Student: A helical methionine sits amid the site where this nanobody meets its target, a DUF3263 domain-containing protein from Rhodococcus.

The target is: MIDDSAIEDMRIIEFARQWLPYGGGTTGDLLVEFGMTPACYIARLDSILAGPTANQLDPNFRDDLRRFVSVRASRPAPTA

The starting binder is: QVQLQESGGGLVQPGGSLRLSCAASGSIAGVPMVGWYRQAPGKQREPVAISPRGMAIQYAEPVKGRFTISRDNAQNKVYLQMNSLKPEDTAVYYCWLYKGFRSSESWGQGTQVTVSS

In silico complex, binder last:
């Protein structure tokens, strides 16, 4: 089923593909293009990776994307 | 900027078939997403078929099983095969490319498909 959410997910994946080699894209670009905070973007990527779309991605890209998300979603609180 | 030109629209009886073609002025190899949208009178433009790079083709529910998107990267063309056409399929059909972030989508001018007795 195609809806605006599915197309938005595909655009988010392509943004990630483009910028992952450079550290994952800027906060400004996320807000302008998607209306998202970095936390929202990471949560959305995590959701995509937990669903059926993940099985369709190139394995190397999928693994890189999972690592990118894991580091940022699981980042421990700073310890002074 | 990639220019897109649709062709193959027309008047067809219910149950008939049409094949839409979209010619791109530049390479479509490696383009992240190609697709077809349609806009019926009085309605918003809606996606019909989307072929994302490295992912399964997506079809709108009303056309699933009847329409098939394909592309020919060597000729820089995108196709929509439309079978078992219904009056509800009457719309202007637009070719669409999404090349990535920022000013990165292109639209054709549209081709009219009319399904009528």
């Amino acid at each position: 089923m195609i809806d605006d959410s599915a197309i938005e997910d595909m655009r988010i994946i392509e943004f990630a593909r483009q910028w992952l080699p450079y550290g994952g894209g800027t906060t400004g670009d996320l807000l302008v293009e998607f209306g998202m905070t970095p936390a929202c973007y990471i949560a959305r990527l995590d959701s995509i990776l937990a669903g059926p779309t993940a099985n369709q991605l190139d394995p190397n890209f999928r693994d890189d994307l999972r690592r990118f998300v894991s580091v940022r979603a699981s980042r421990p609180a700073p310890t002074a | 900027q990639v220019q897109l030109q649709e062709s193959g629209g027309g008047l067809v009886q219910p149950g008939g078939s049409l094949r839409l073609s979209c010619a791109a002025s530049g390479s479509i190899a490696g383009v992240p997403m190609v697709g077809w949208y349609r806009q019926a009178p009085g309605k918003q433009r809606e996606p019909v078929a989307i072929s994302p790079r490295g992912m399964a083709i997506q079809y709108a529910e009303p056309v699933k099983g009847r329409f098939t998107i394909s592309r020919d990267n060597a000729q820089n063309k995108v196709y929509l095969q439309m079978n078992s056409l219904k009056p509800e399929d009457t719309a202007v059909y637009y070719c669409w490319l999404y090349k990535g972030f920022r000013s990165s989508e292109s639209w054709g001018q549209g081709t009219q498909v009319t399904v009528s007795s």

How should I read the comparisons?

Tutor: Structures and outcomes alike are computed, with no measured affinities behind them. Each round changes the incumbent, the best design so far, and is judged against it. Numbering runs sequentially along each chain, without an antibody scheme.

Student: Binder Met55 in CDR2 touches target Met10, Ile13, Gln56 and Leu57, while binder Ala56 makes a backbone hydrogen bond to that Gln56. Is Met55Ser/Ala56Ser/Gln58Tyr, which also replaces a glutamine lying against target Ile2 and Met10, enhancing, neutral or detrimental?

Tutor: Detrimental, as predicted affinity goes, so the starting design stays. No reliable pose emerges. Losing methionine's hydrophobic reach may matter, but the changes cannot be separated.

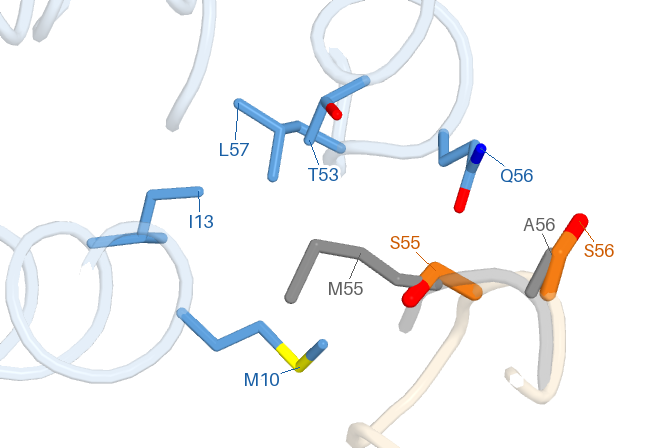
Met55Ser/Ala56Ser laid onto the earlier pose near target Met10, Gln56 and Leu57, with old side chains gray, new ones orange and target residues blue. Each close-up shows one of several predicted models, with close polar atoms joined by dashes; the description keeps to bonds found in a majority of the models.

Student: Binder Gln58 meets target Ile2 and Met10. In CDR3, Tyr98 meets target Arg11, and Phe101 meets target Phe15, Gln18, Asp29 and Glu33. Would Gln58Leu/Tyr98Glu/Phe101Arg disrupt binding?

Tutor: No, predicted binding looks undisturbed, and the incumbent stays. Leucine keeps the same partners, while Glu98 and Arg101 form salt bridges with target Arg11 and Glu33 respectively. These gains may be offset by lost aromatic packing and by binder Arg102 leaving target Asp29 to approach the like-charged Arg11.

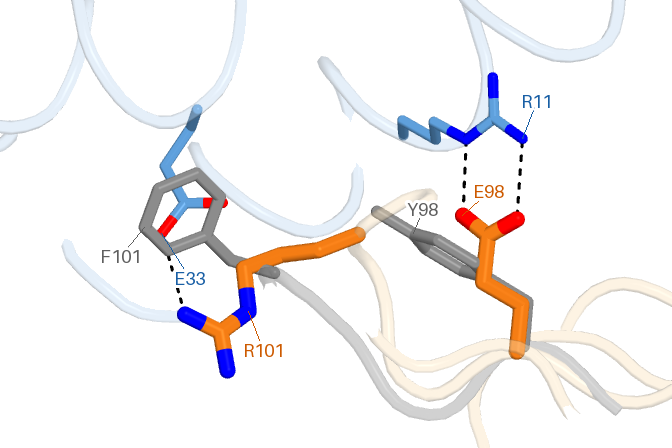
Phe101Arg/Tyr98Glu near target Arg11 and Glu33, with the old binder laid onto the new pose.

Student: Binder Tyr59 only grazes target Met1 and Ile2. Verdict on Tyr59His?

Tutor: Neutral in the prediction, and not kept. Histidine is just as peripheral, which probably explains it. Elsewhere, binder Arg53 gains a backbone hydrogen bond to target Arg17, and binder Ile50 leaves target Ile2.

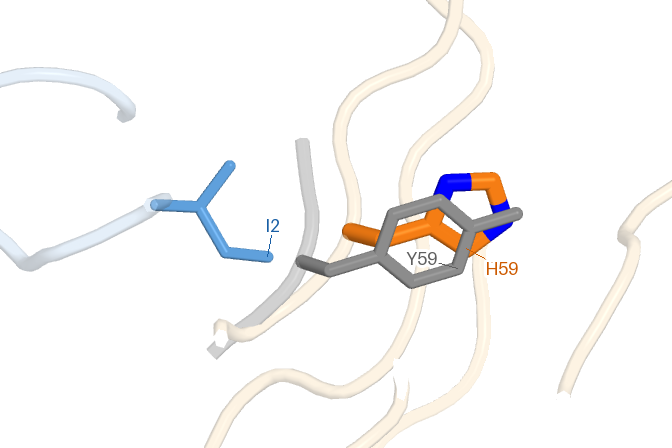
Tyr59His beside target Ile2.

Student: Binder Arg53 forms a salt bridge with target Glu14 but sits near the target's positive Arg17. Does Arg53Asp strengthen binding?

Tutor: No, predicted binding gets weaker, so arginine stays. The variant has no dependable pose. Repulsion from Glu14 could outweigh any attraction to Arg17.

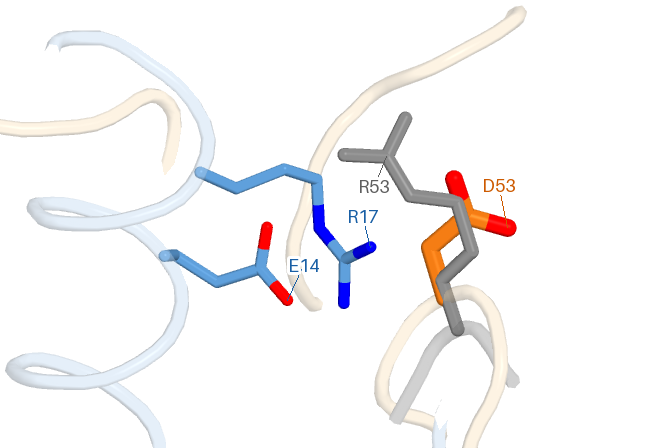
Arg53Asp with target Glu14 and Arg17.

Student: Binder Gly54 merely brushes target Gln56. How would you classify Gly54Phe?

Tutor: As enhancing predicted affinity, giving a new incumbent. Phe54 lies against target Met10, Ile13, Glu14, Arg17 and Phe61, and its backbone bonds to that of target Asp58. Binder Ala56 now pairs backbones with target Gln56. Burying the ring probably outweighs the contacts lost, including binder Arg53's salt bridge.

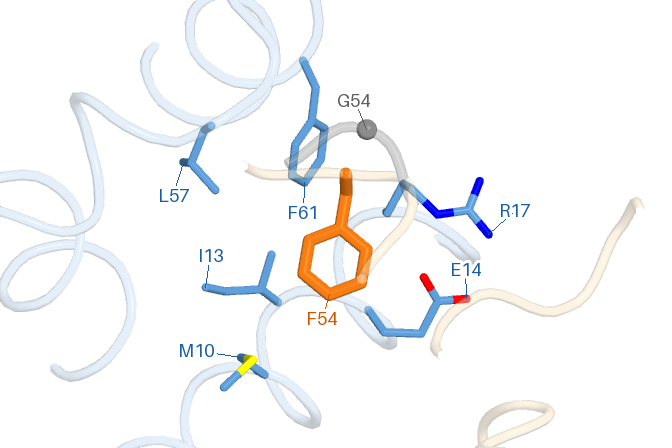
Gly54Phe among target Met10, Ile13, Glu14, Arg17 and Phe61, with the old binder laid onto the new pose.

Student: Binder Phe101 now rests on target Phe15, Asp29 and Glu33. Would Phe101Arg alone disrupt binding?

Tutor: Yes, modelled binding suffers, and the change is dropped. Arginine forms a salt bridge with Glu33 but leaves the other partners, while binder Phe54 loses target Met10 and Ile13. The charge pair apparently cannot repay that packing.

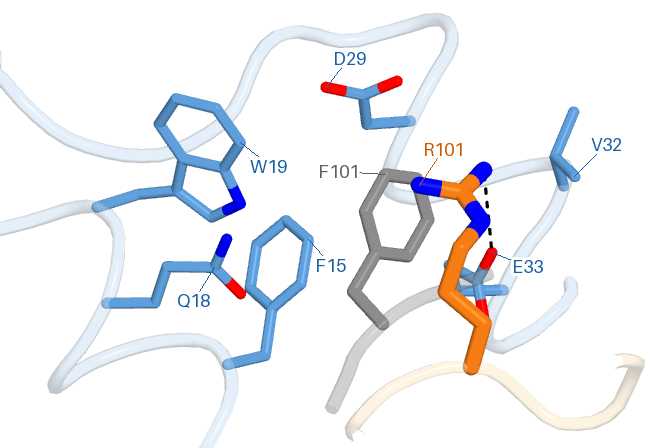
Phe101Arg near target Phe15, Asp29 and Glu33.

Student: Binder Lys99 in CDR3 has no lasting contact with the target. Verdict on Lys99Leu?

Tutor: Predicted to be beneficial, so it joins Phe54 in the incumbent. Leucine makes no stable contact either, so the interface does not explain the gain.

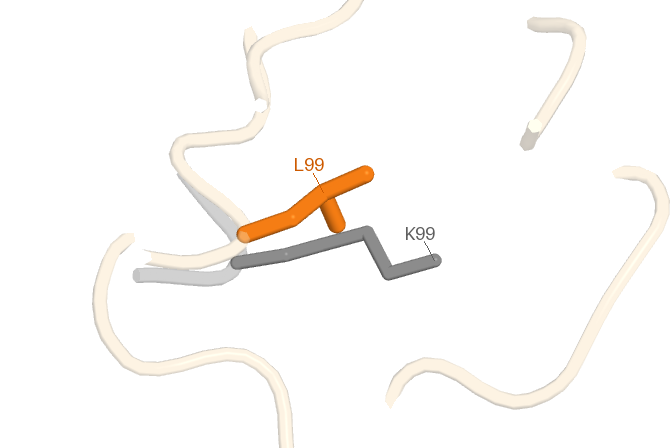
Lys99Leu, with no target residue close enough to draw.

Student: Binder Phe54 currently covers target Met10, Ile13, Glu14 and Arg17, with its backbone bond to Asp58. Does Phe54Leu strengthen binding?

Tutor: No, computed binding gets far weaker. Leucine keeps the bond and touches target Ile13, Arg17 and Phe61, but misses Met10 and Glu14. Hydrophobicity alone seems insufficient without the ring's broad face, and Phe54 stays.

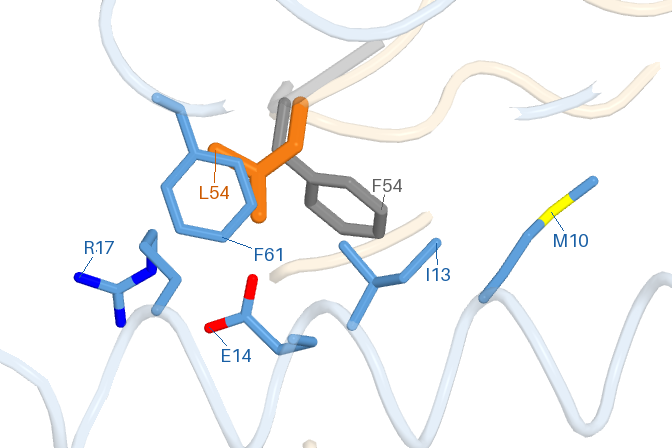
Phe54Leu among target Met10, Ile13, Glu14, Arg17 and Phe61.

Student: That same ring has target Arg17 among its partners. Is Phe54Asp enhancing, neutral or detrimental?

Tutor: Strongly detrimental to predicted affinity, and discarded. Aspartate forms a salt bridge with Arg17 but gives up the remaining packing, and the backbone pairings with target Asp58 and Gln56 disappear. A charge is probably costly to bury on this partly hydrophobic patch, especially beside target Glu14.

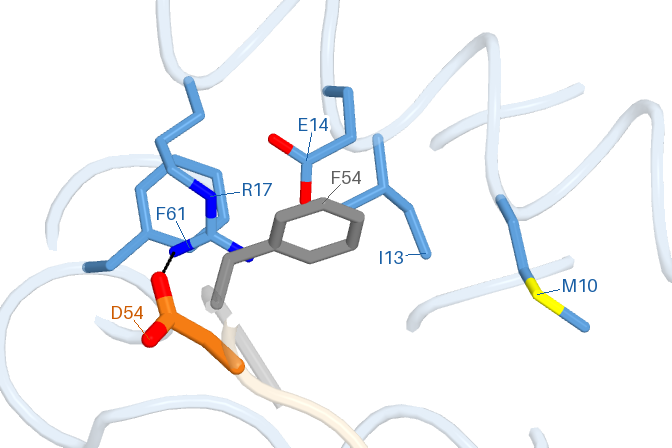
Phe54Asp with target Met10, Ile13, Glu14 and Arg17.

Student: In this incumbent, binder Phe101 touches target Gln18, Trp19 and Glu33. Would Phe101Arg disrupt binding here?

Tutor: No, predicted binding looks undisturbed, though the change is not adopted. Arginine keeps those same partners. Earlier it cost packing and here it does not, which suggests its effect depends on how the loop sits.

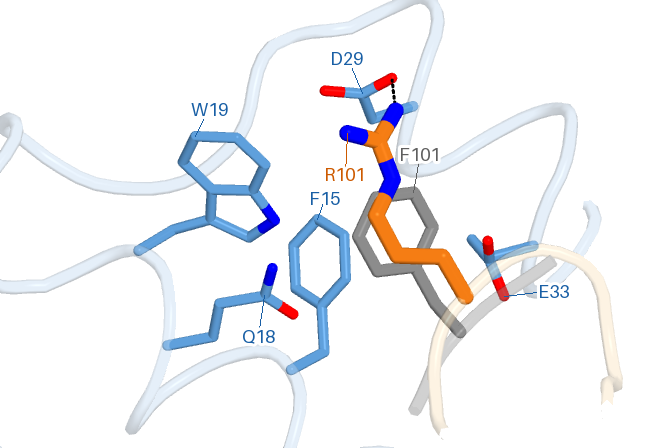
Phe101Arg near target Gln18, Trp19 and Glu33.

Student: Binder Phe54 covers the target patch from Met10 to Arg17, binder Phe101 meets target Gln18, Trp19 and Glu33, and binder Arg102 has a backbone hydrogen bond to that Glu33. Verdict on Phe54Gln/Phe101Tyr/Arg102Asn?

Tutor: Heavily detrimental in the prediction, so the incumbent holds. Gln54 retains only target Arg17, Tyr101 skims Gln18 and Glu33, and Asn102 keeps the hydrogen bond. Backbone pairing with target Gln56 and Asp58 goes. Losing Phe54 is a plausible cause given its other replacements, but this round does not isolate it.

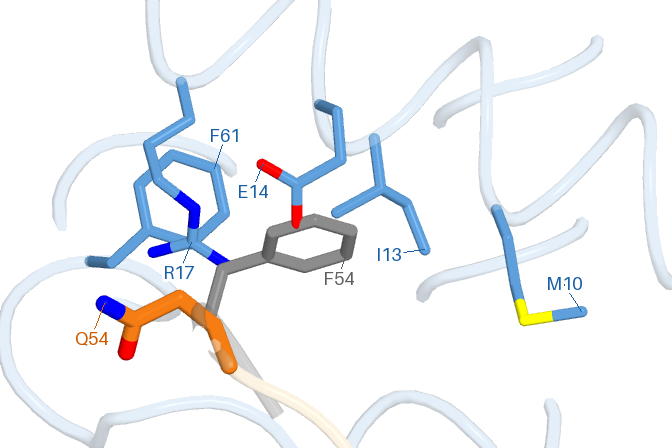
Phe54Gln among target Met10, Ile13, Glu14 and Arg17.

Student: With binder Arg102 making that backbone bond to target Glu33, does Arg102Tyr strengthen binding?

Tutor: No, binding is expected to weaken, and arginine stays. The bond survives, so the contacts give no clear reason. Positive charge may simply suit the neighbourhood of target Asp29 and Glu33.

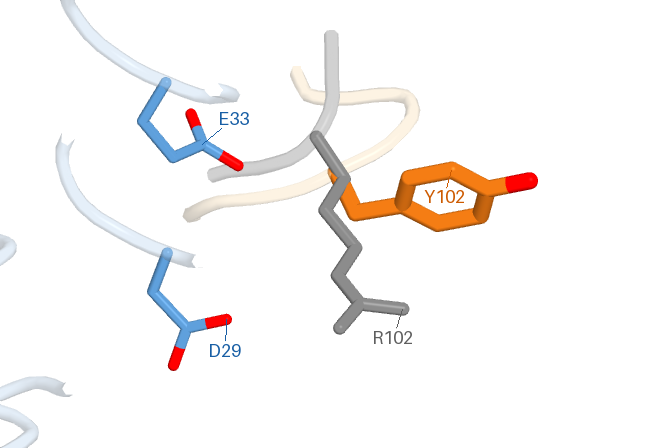
Arg102Tyr beside target Asp29 and Glu33.

Student: Binder Met55 lies against target Met10, Thr53, Gln56 and Leu57. How would you classify Met55Ile?

Tutor: Highly detrimental to modelled affinity, so it is dropped. Isoleucine keeps all those partners but Thr53, yet binder Phe54 and Ala56 lose their backbone bonds to target Asp58 and Gln56. Branching close to the backbone may distort a loop that flexible methionine accommodates.

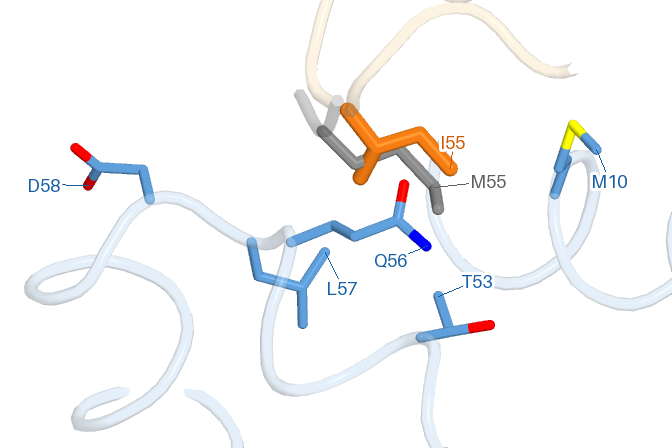
Met55Ile with target Met10, Thr53, Gln56, Leu57 and Asp58.

Student: Binder Tyr98 leans on target Arg11 and Glu14. Would Tyr98Arg disrupt binding?

Tutor: Yes, predicted binding is severely disrupted, and tyrosine stays. There is no trustworthy pose, but repulsion from Arg11 is plausible, and fits glutamate having been tolerated here alongside other changes.

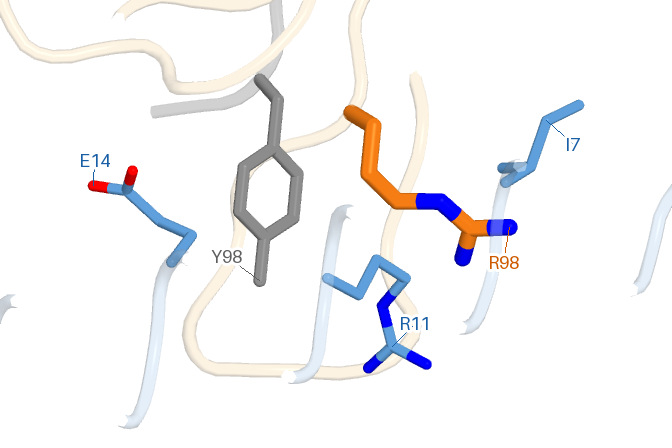
Tyr98Arg near target Ile7, Arg11 and Glu14.

Student: Binder Ala56 touches and pairs backbones with target Gln56, binder Phe101 meets target Gln18, Trp19 and Glu33, and binder Glu105 forms a salt bridge with target Arg11. Verdict on Ala56Ile/Phe101His/Glu105Asp?

Tutor: Beneficial by prediction, and all are carried forward. Ile56 and Asp105 preserve the old interactions. His101 nestles against target Phe15, Asp29, Glu33 and Phe34 and hydrogen bonds to Trp19. A polar ring may suit this mixed aromatic and acidic surface, though no single change can take the credit.

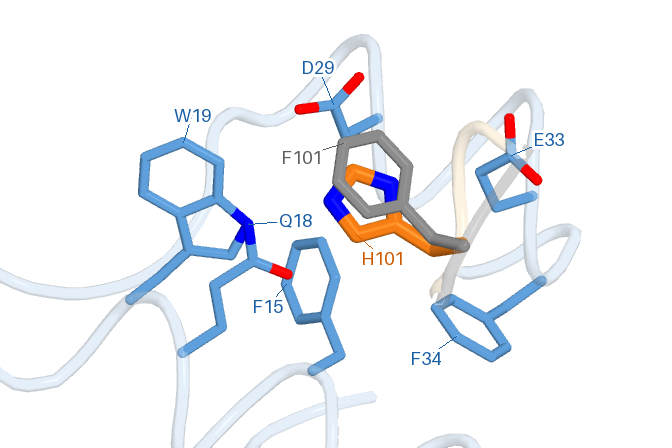
Phe101His among target Phe15, Trp19, Asp29, Glu33 and Phe34.

Student: Binder Pro52 hardly reaches target Met10. Does Pro52Leu strengthen binding?

Tutor: No, predicted binding gets much weaker, so proline stays. Leucine gains packing against target Met10 and Ile13, and binder Arg53 regains its salt bridge. However, binder Phe54 loses target Met10, Glu14 and the bond to Asp58. Leucine may crowd the ring aside, or proline may be needed to shape the loop.

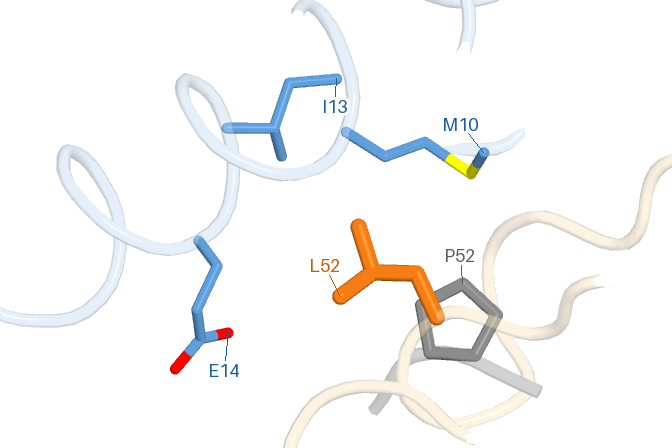
Pro52Leu beside target Met10, Ile13 and Glu14.

Student: Which design comes out best?

Tutor: The one carrying Gly54Phe/Ala56Ile/Lys99Leu/Phe101His/Glu105Asp. It is predicted to bind far better than the start, with a confidently modelled interface.

Its sequence is: QVQLQESGGGLVQPGGSLRLSCAASGSIAGVPMVGWYRQAPGKQREPVAISPRFMIIQYAEPVKGRFTISRDNAQNKVYLQMNSLKPEDTAVYYCWLYLGHRSSDSWGQGTQVTVSS

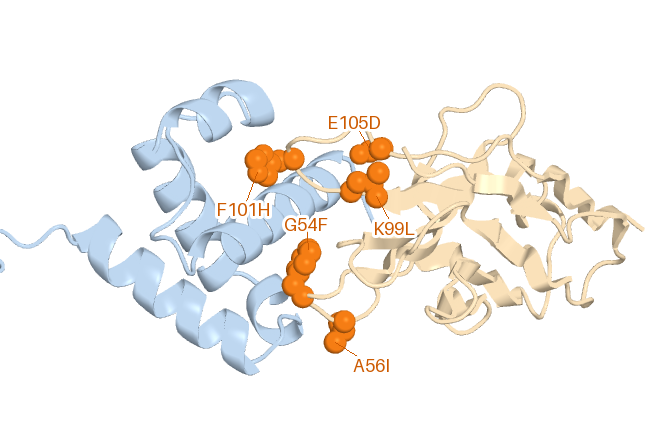
The final complex, with the target pale blue, the binder pale orange and side chains that differ from the start as orange spheres.

Student: So what does this target want from a binder?

Tutor: In CDR2, the predictions favor a broad aromatic ring at 54 over target Met10, Ile13, Glu14, Arg17 and Phe61, flexible methionine at 55 and proline at 52, with backbone bonds to target Gln56 and Asp58 intact. Binder Pro32, Met33 and Pro47 add packing, though they go untested.

In CDR3, they favor tyrosine at 98 and an acid at 105 by target Arg11, a ring such as histidine at 101 near target Trp19, and arginine at 102 near target Asp29. Leucine at 99 helps for reasons the contacts leave open.

They disfavor smaller or polar replacements at binder position 54, isoleucine at 55, aspartate at 53 and arginine at 98. Here a new salt bridge or extra contact tends not to pay when it displaces existing packing and backbone bonds.